The target is a bacterial stress-response A/B barrel domain-containing protein.

Target sequence: MLRVDLNQQGVLLMLKHLVFFKFKETTGPADIERLAEGLGKLPEKIELIREFVFGRDIIHSDRSYDFALVSMFDDLEAMRAYQVHPDHQRVVAHVKEICSSVIAVDFEC

Starting nanobody, numbered sequentially along the chain: DVQLQASGGGSVQAGGSLRLSCVASQNVSSFKFMGWYRQVPGSQRERVALIRGDDIDYAGSVEGRFTISRDNAKNSIYLQMNNLKPEDSAVYYCRAFSNRQYWGQGTQVTVSS

Backbone model:
Amino acid sequence: MLRVDLNQQGVLLMLKHLVFFKFKETTGPADIERLAEGLGKLPEKIELIREFVFGRDIIHSDRSYDFALVSMFDDLEAMRAYQVHPDHQRVVAHVKEICSSVIAVDFEC
Amino acid sequence: DVQLQASGGGSVQAGGSLRLSCVASQNVSSFKFMGWYRQVPGSQRERVALIRGDDIDYAGSVEGRFTISRDNAKNSIYLQMNNLKPEDSAVYYCRAFSNRQYWGQGTQVTVSS
């Protein structure tokens, strides 16, 4: 029996996955373009991705990170399958090379 | 919200042709990509053809026989399916992606030997 989580209106809950990236001082524009290209190809390869939007920060304040990804999945099982997907793993490898910090928030909505 | 309406399925004998259409409720050039997928009961859905800007990608099993195209004026994509084989029988779905994915309802294609 599948577990079903509902919001206040009785609508099926989804999983929002937010990731914020801070680049290393050595990271250049080509590295950032490669990240954007890698992320941009994931929705065509991974049907589990319900929503997927990303971009660079434009404010540049003391509390700003450099780049963000906002994504949505049906549930935790879908997100785990996404995380182990080979195409996602290639993006993760690149992220580890170019980022000094990566933080995430996951919540049901 | 975005709606996709797929049509053009039907029954045909092996060697025949069909043309699938998918009409979007918004400008098809606004999507990052669109494509056709198919599913046989009990199997995972598979990508058949994808169009992203000017780039087109086909599954190996259909390359040379199927052609995806886009008509921006009609907010549509098409799948021309030639030299159909029994293994092409499936429910065909159109898909679009911008910041989220959208699926059309399926259209059945049945190829008899």

All structures and binding effects described here are computed rather than measured.

Round 1 makes the swap R95L in the starting nanobody, which serves as the template. Its R95, in CDR3, hydrogen bonds to the backbone of target P43. The variant is predicted to be by far the weaker binder, and it has no reliable docking position. Leucine's side chain cannot donate a hydrogen bond, and in this template probably nothing makes up for the loss.

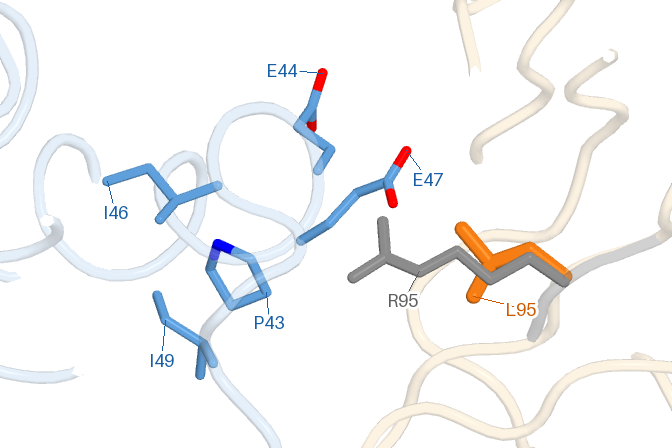
R95L overlaid on the template's pose near target P43, E44, I46, E47 and I49, with the old side chain gray, the new one orange and target residues blue. Dashes in these pictures mark polar contacts in a single prediction; a bond that most other predictions lack is treated as absent in the text.

Round 2 tries L50A in CDR2, where the binder's leucine rests against target E44. Given this swap, the nanobody is predicted to bind worse. Alanine only grazes E44, while binder Y37 gives up its contact with target E47 and hydrogen bonds to the E44 backbone. A methyl group seems too short to cover the glutamate's hydrocarbon stem.

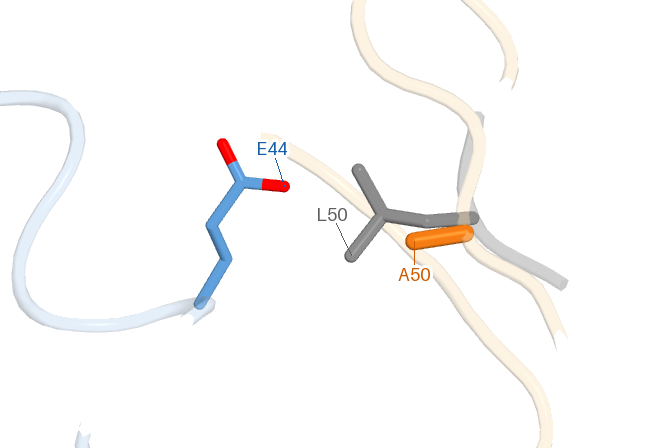
L50A beside target E44.

Round 3 combines F33D+F97W. Binder F33, in CDR1, lies against target P43 and E44, and binder F97, in CDR3, against target P43, I49 and F52. The mutant is expected to bind far less avidly than the template, and its placement is uncertain. Aspartate would bring negative charge toward E44, and tryptophan may crowd the nonpolar patch, but the two effects cannot be separated.

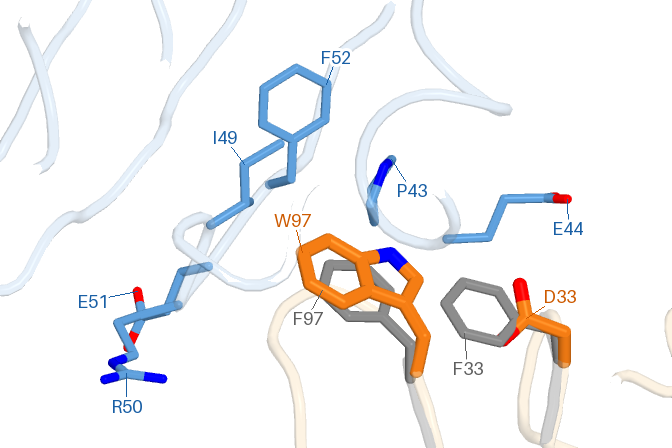
F33D+F97W overlaid on the template's pose, with target P43, E44, I49, R50, E51 and F52.

Round 4 alters the binder by L50I, replacing the same leucine that leans on target E44. The predicted grip stays about as it was, so the template is kept. Isoleucine still covers E44, suggesting that either isomer supplies enough bulk. Binder Y37 again trades target E47 for the E44 backbone, and binder R52 now sits near the similarly charged target K41.

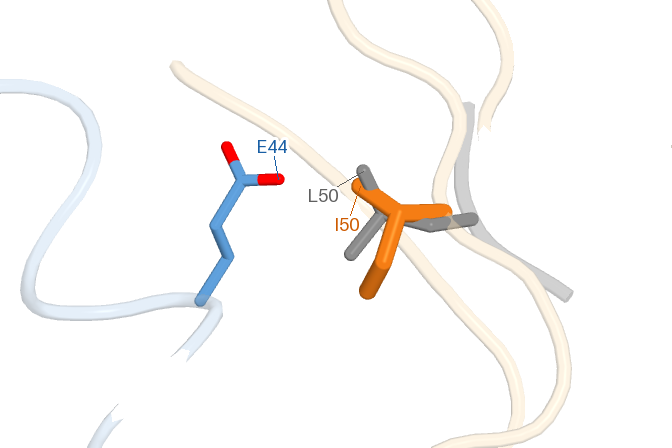
L50I beside target E44.

Round 5 tests L50I+Q101K. Binder L50 touches target E44. Binder Q101, in CDR3, hydrogen bonds to the backbone of target E47, pairs backbone to backbone with target R50 and also rests against that arginine. The computed consequence for complex formation is a loss. The lysine keeps the glutamine's contacts but puts a positive charge beside R50. Since L50I alone makes little difference and the other shifts match round 4, that repulsion is a plausible cause.

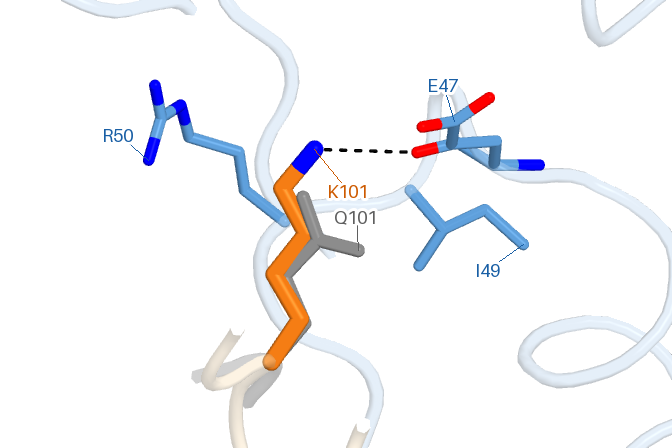
Q101K with target E47, I49 and R50.

Round 6 pairs L50F+F97L, changing the binder's leucine against target E44 and its ring against target P43, I49 and F52. The variant is expected to fall far short of the template, and no dependable complex emerges. A ring may be too large at binder position 50, or leucine may cover the nonpolar patch poorly, or both.

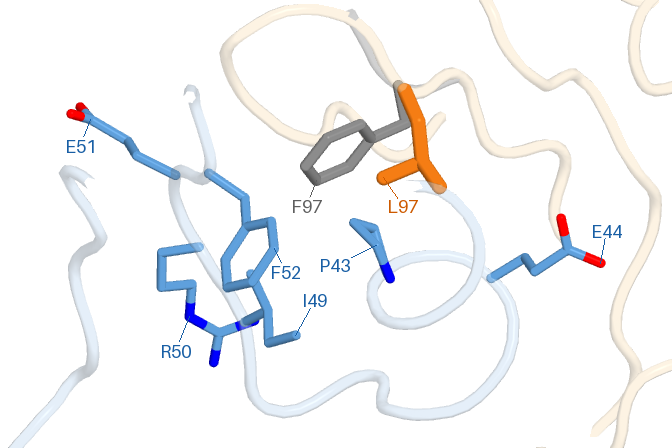
F97L overlaid on the template's pose, with target P43, E44, I49, R50, E51 and F52.

Round 7 builds R95S+N99I. Binder R95 bonds to the backbone of target P43, while binder N99, in CDR3, pairs its backbone with that of target F52 and touches target V53. This variant is modelled as much the weaker binder, without a settled position on the target. Serine probably cannot reach P43, which would echo round 1. Isoleucine might also distort the loop, though its share is unknown.

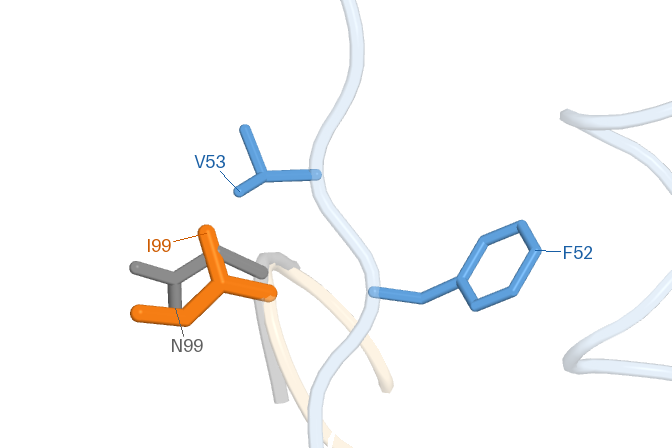
N99I overlaid on the template's pose, with target F52 and V53.

Round 8 introduces K32E+D57T, in the binder's CDR1 and CDR2 respectively. Neither original residue touches the target consistently. With these swaps the nanobody is predicted to bind far worse, and its docking becomes unreliable. The contacts do not explain this. One possibility is that reversing the charge at binder position 32 is unfavorable when facing a site rich in glutamate.

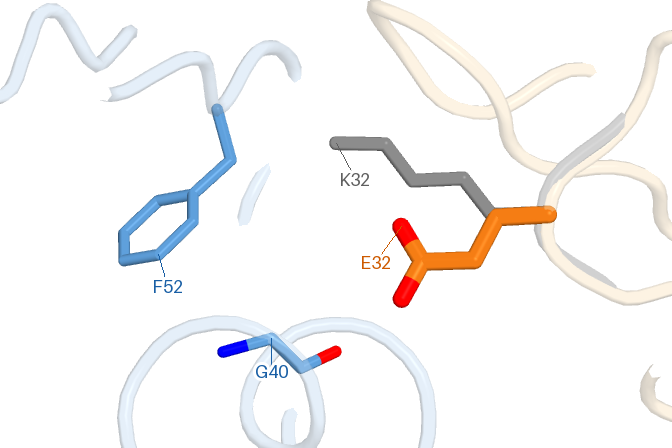
K32E overlaid on the template's pose, with target G40 and F52.

Round 9 joins R95L+Q101K. In the template, binder R95 bonds to the backbone of target P43, and binder Q101 engages target E47 and R50. The mutant is expected to bind more avidly, and it becomes the new template. L95 makes no lasting contact, but K101 now hydrogen bonds to the backbone of target P43, I46, E47 and I49, lies along P43 and I49, and keeps the backbone pairing with R50. Binder Y37 and R45 lose contact with target E47, and binder L50 draws back from target E44.

Each swap has appeared in a variant predicted to bind worse, so they seem to depend on each other. Removing the arginine probably frees room for the lysine's ammonium group among the carbonyl oxygens at the end of a target helix, a natural site for positive charge. The lysine takes over the bond to P43, and its clash of charge with target R50 is gone.

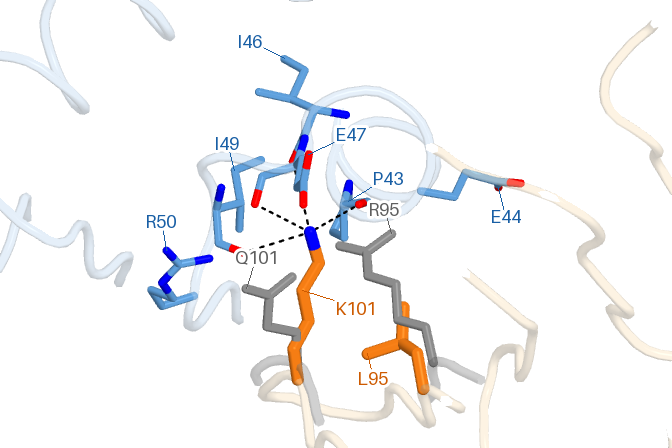
R95L+Q101K with target P43, E44, I46, E47, I49 and R50.

Round 10 alters the new template by F97Y, at the binder ring that now lies against target P43 and F52. The predicted grip loosens. Tyrosine keeps the P43 contact and hydrogen bonds to the F52 backbone, but no longer nestles against that residue. The new bond apparently does not repay the lost nonpolar contact and the cost of taking a hydroxyl out of water.

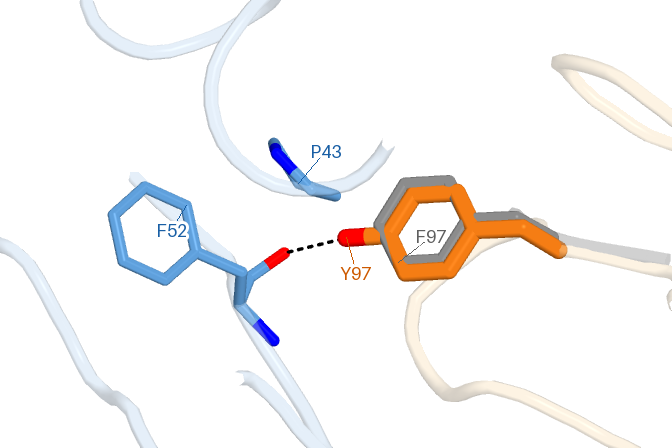
F97Y with target P43 and F52.

Round 11 applies K32Q+L50I. Binder K32 has no regular partner on the target, and binder L50 now only brushes target E44. The computed effect on complex formation is a gain, and both swaps enter the template. Q32 stays out of contact, while I50 settles against E44. Binder Y37 gains a hydrogen bond to the E44 backbone, binder R47 a salt bridge to E44, and binder R52 a hydrogen bond to the backbone of target G40. A closer fit around E44 may explain the result, although neither swap is tested alone in this template.

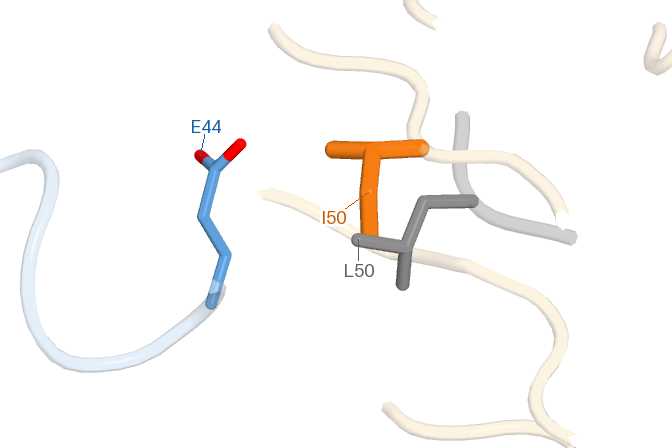
L50I beside target E44.

Round 12 makes N99G+K101I. Binder N99 pairs with the backbone of target F52 and touches V53, and binder K101 bonds to the target backbone at P43, I46, E47, I49 and R50. The variant is expected to trail the template by a wide margin, with no trustworthy binding position. Isoleucine has no ammonium group to offer the carbonyls, and glycine may slacken the loop. Either could be responsible.

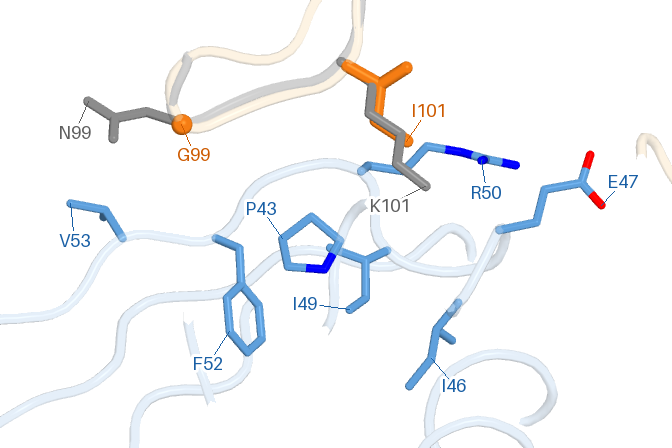
N99G+K101I overlaid on the template's pose, with target P43, I46, E47, I49, R50, F52 and V53.

Round 13 builds R52Y. This CDR2 arginine of the binder forms a salt bridge with target E44 and a hydrogen bond to the backbone of target G40, while lying near the positive charge of target K41. The variant is predicted to be a much weaker binder. Tyrosine hardly reaches E44, and binder R47 and I50 lose their hold on it too. The arginine seems to anchor this whole group of contacts, which outweighs any repulsion from K41.

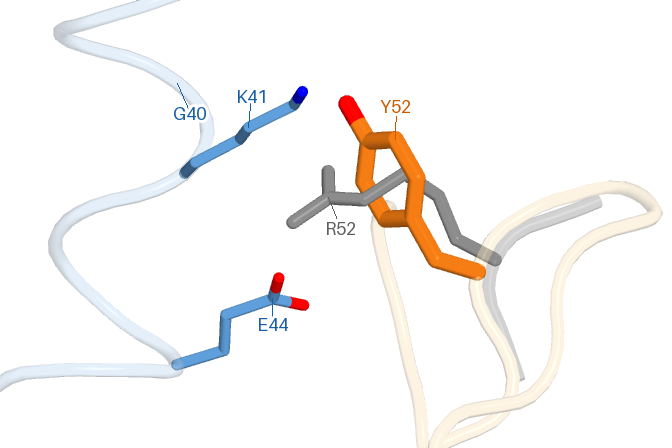
R52Y with target G40, K41 and E44.

Round 14 tries R52W, replacing the same binder arginine that links target G40 and E44. Given tryptophan here, the nanobody is expected to bind far worse, and no well-defined complex is found. With both aromatic swaps faring badly, the position appears to need arginine's charge and flexible reach, which bulk cannot replace.

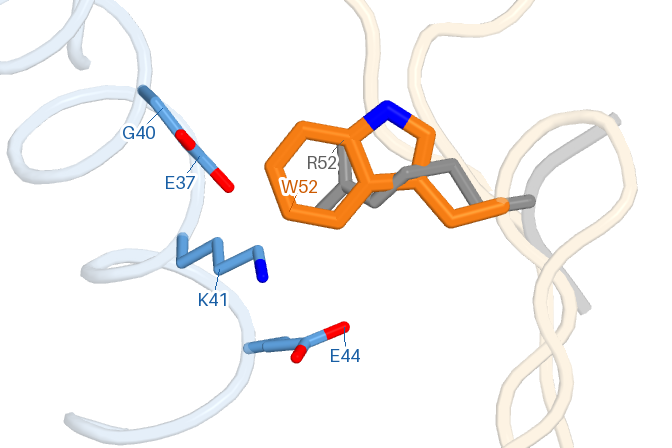
R52W overlaid on the template's pose, with target E37, G40, K41 and E44.

Round 15 combines F97V+K101N. Binder F97 covers target P43 and F52, and binder K101 reaches the carbonyls between target P43 and I49. The mutant is predicted to bind much less avidly than the template, and its position on the target is unresolved. Valine probably leaves the nonpolar patch underfilled, and asparagine is shorter than lysine and uncharged. Their separate contributions are unknown.

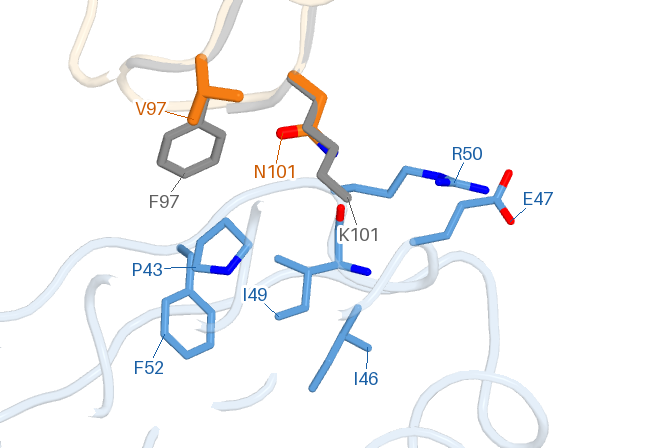
F97V+K101N overlaid on the template's pose, with target P43, I46, E47, I49, R50 and F52.

Round 16 alters the binder by N99D, where the asparagine pairs with the backbone of target F52 and lies against V53. The modelled grip is loosened. Aspartate keeps both contacts, though binder R52 loses its bond to target G40. The local contacts offer no explanation, but added negative charge may be unwelcome on a target strand that carries E51.

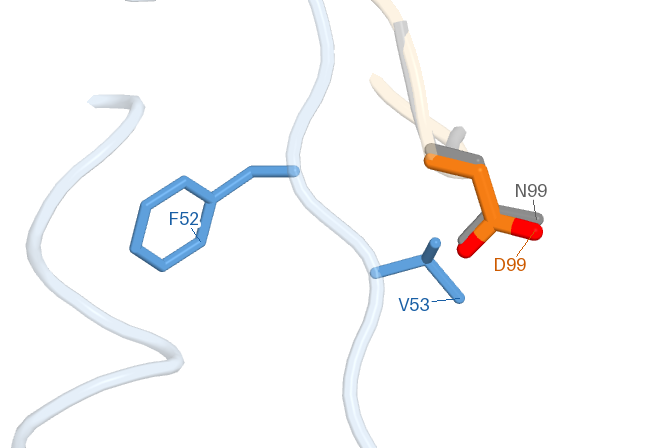
N99D with target F52 and V53.

Round 17 makes D57T, at a binder aspartate that in the current template lies close to the likewise negative target E44. The predicted result for complex formation is a gain, and the swap is kept. Threonine has no persistent contact with the target, so the benefit probably comes from removing repulsion. This also casts suspicion on K32E in round 8, although the template was different then.

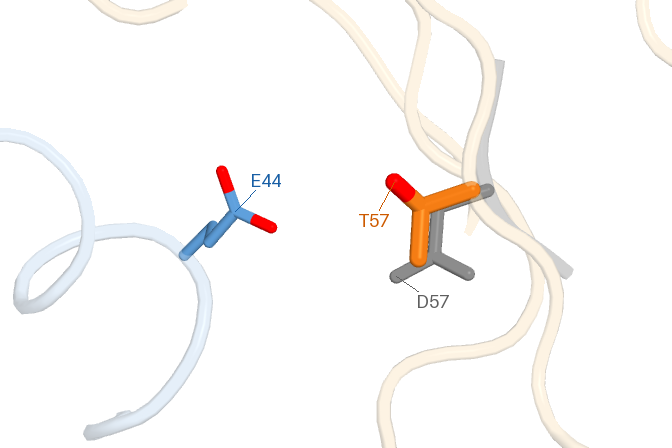
D57T near target E44.

The best design overall carries K32Q+L50I+D57T+R95L+Q101K. It is predicted to bind far better than the starting nanobody, and its interface is modelled with confidence.

Final sequence: DVQLQASGGGSVQAGGSLRLSCVASQNVSSFQFMGWYRQVPGSQRERVAIIRGDDITYAGSVEGRFTISRDNAKNSIYLQMNNLKPEDSAVYYCLAFSNRKYWGQGTQVTVSS

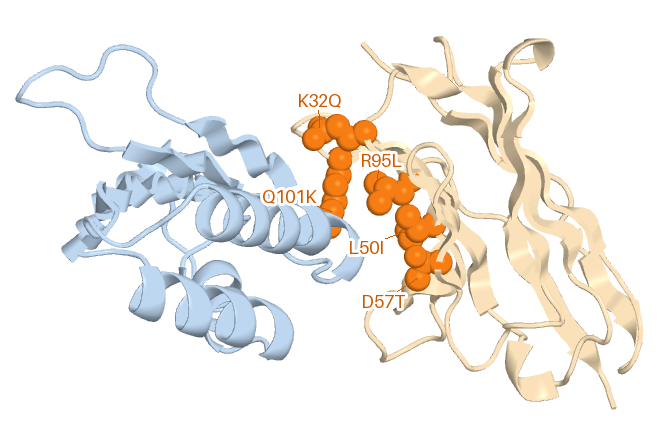
The whole final complex, with the target pale blue, the binder pale orange and the side chains that differ from the start as orange spheres.

The predictions favor a binder that surrounds target E44 and supplies a positive charge to the backbone carbonyls between target P43 and I49. Around E44, they favor arginine at binder position 52, a medium-sized aliphatic residue such as isoleucine at 50, and a neutral residue at 57. Binder F33, Y37 and R47 complete this cluster, and binder R45 forms a salt bridge with target E47, though none of these four is varied alone. For the carbonyls, the preferred arrangement is lysine at binder position 101 together with leucine at 95, introduced as a pair.

Along the target's strand, the predictions favor keeping phenylalanine at binder position 97, against target P43 and F52, and asparagine at 99, against V53. The backbones of binder residues 99 and 101 pair with target F52 and R50, and binder R100 lies against target E51. The changes to avoid are aromatic residues at binder position 52, alanine at 50, tyrosine at 97, aspartate at 57 or 99, and removal of R95 with nothing to take over its bond to target P43.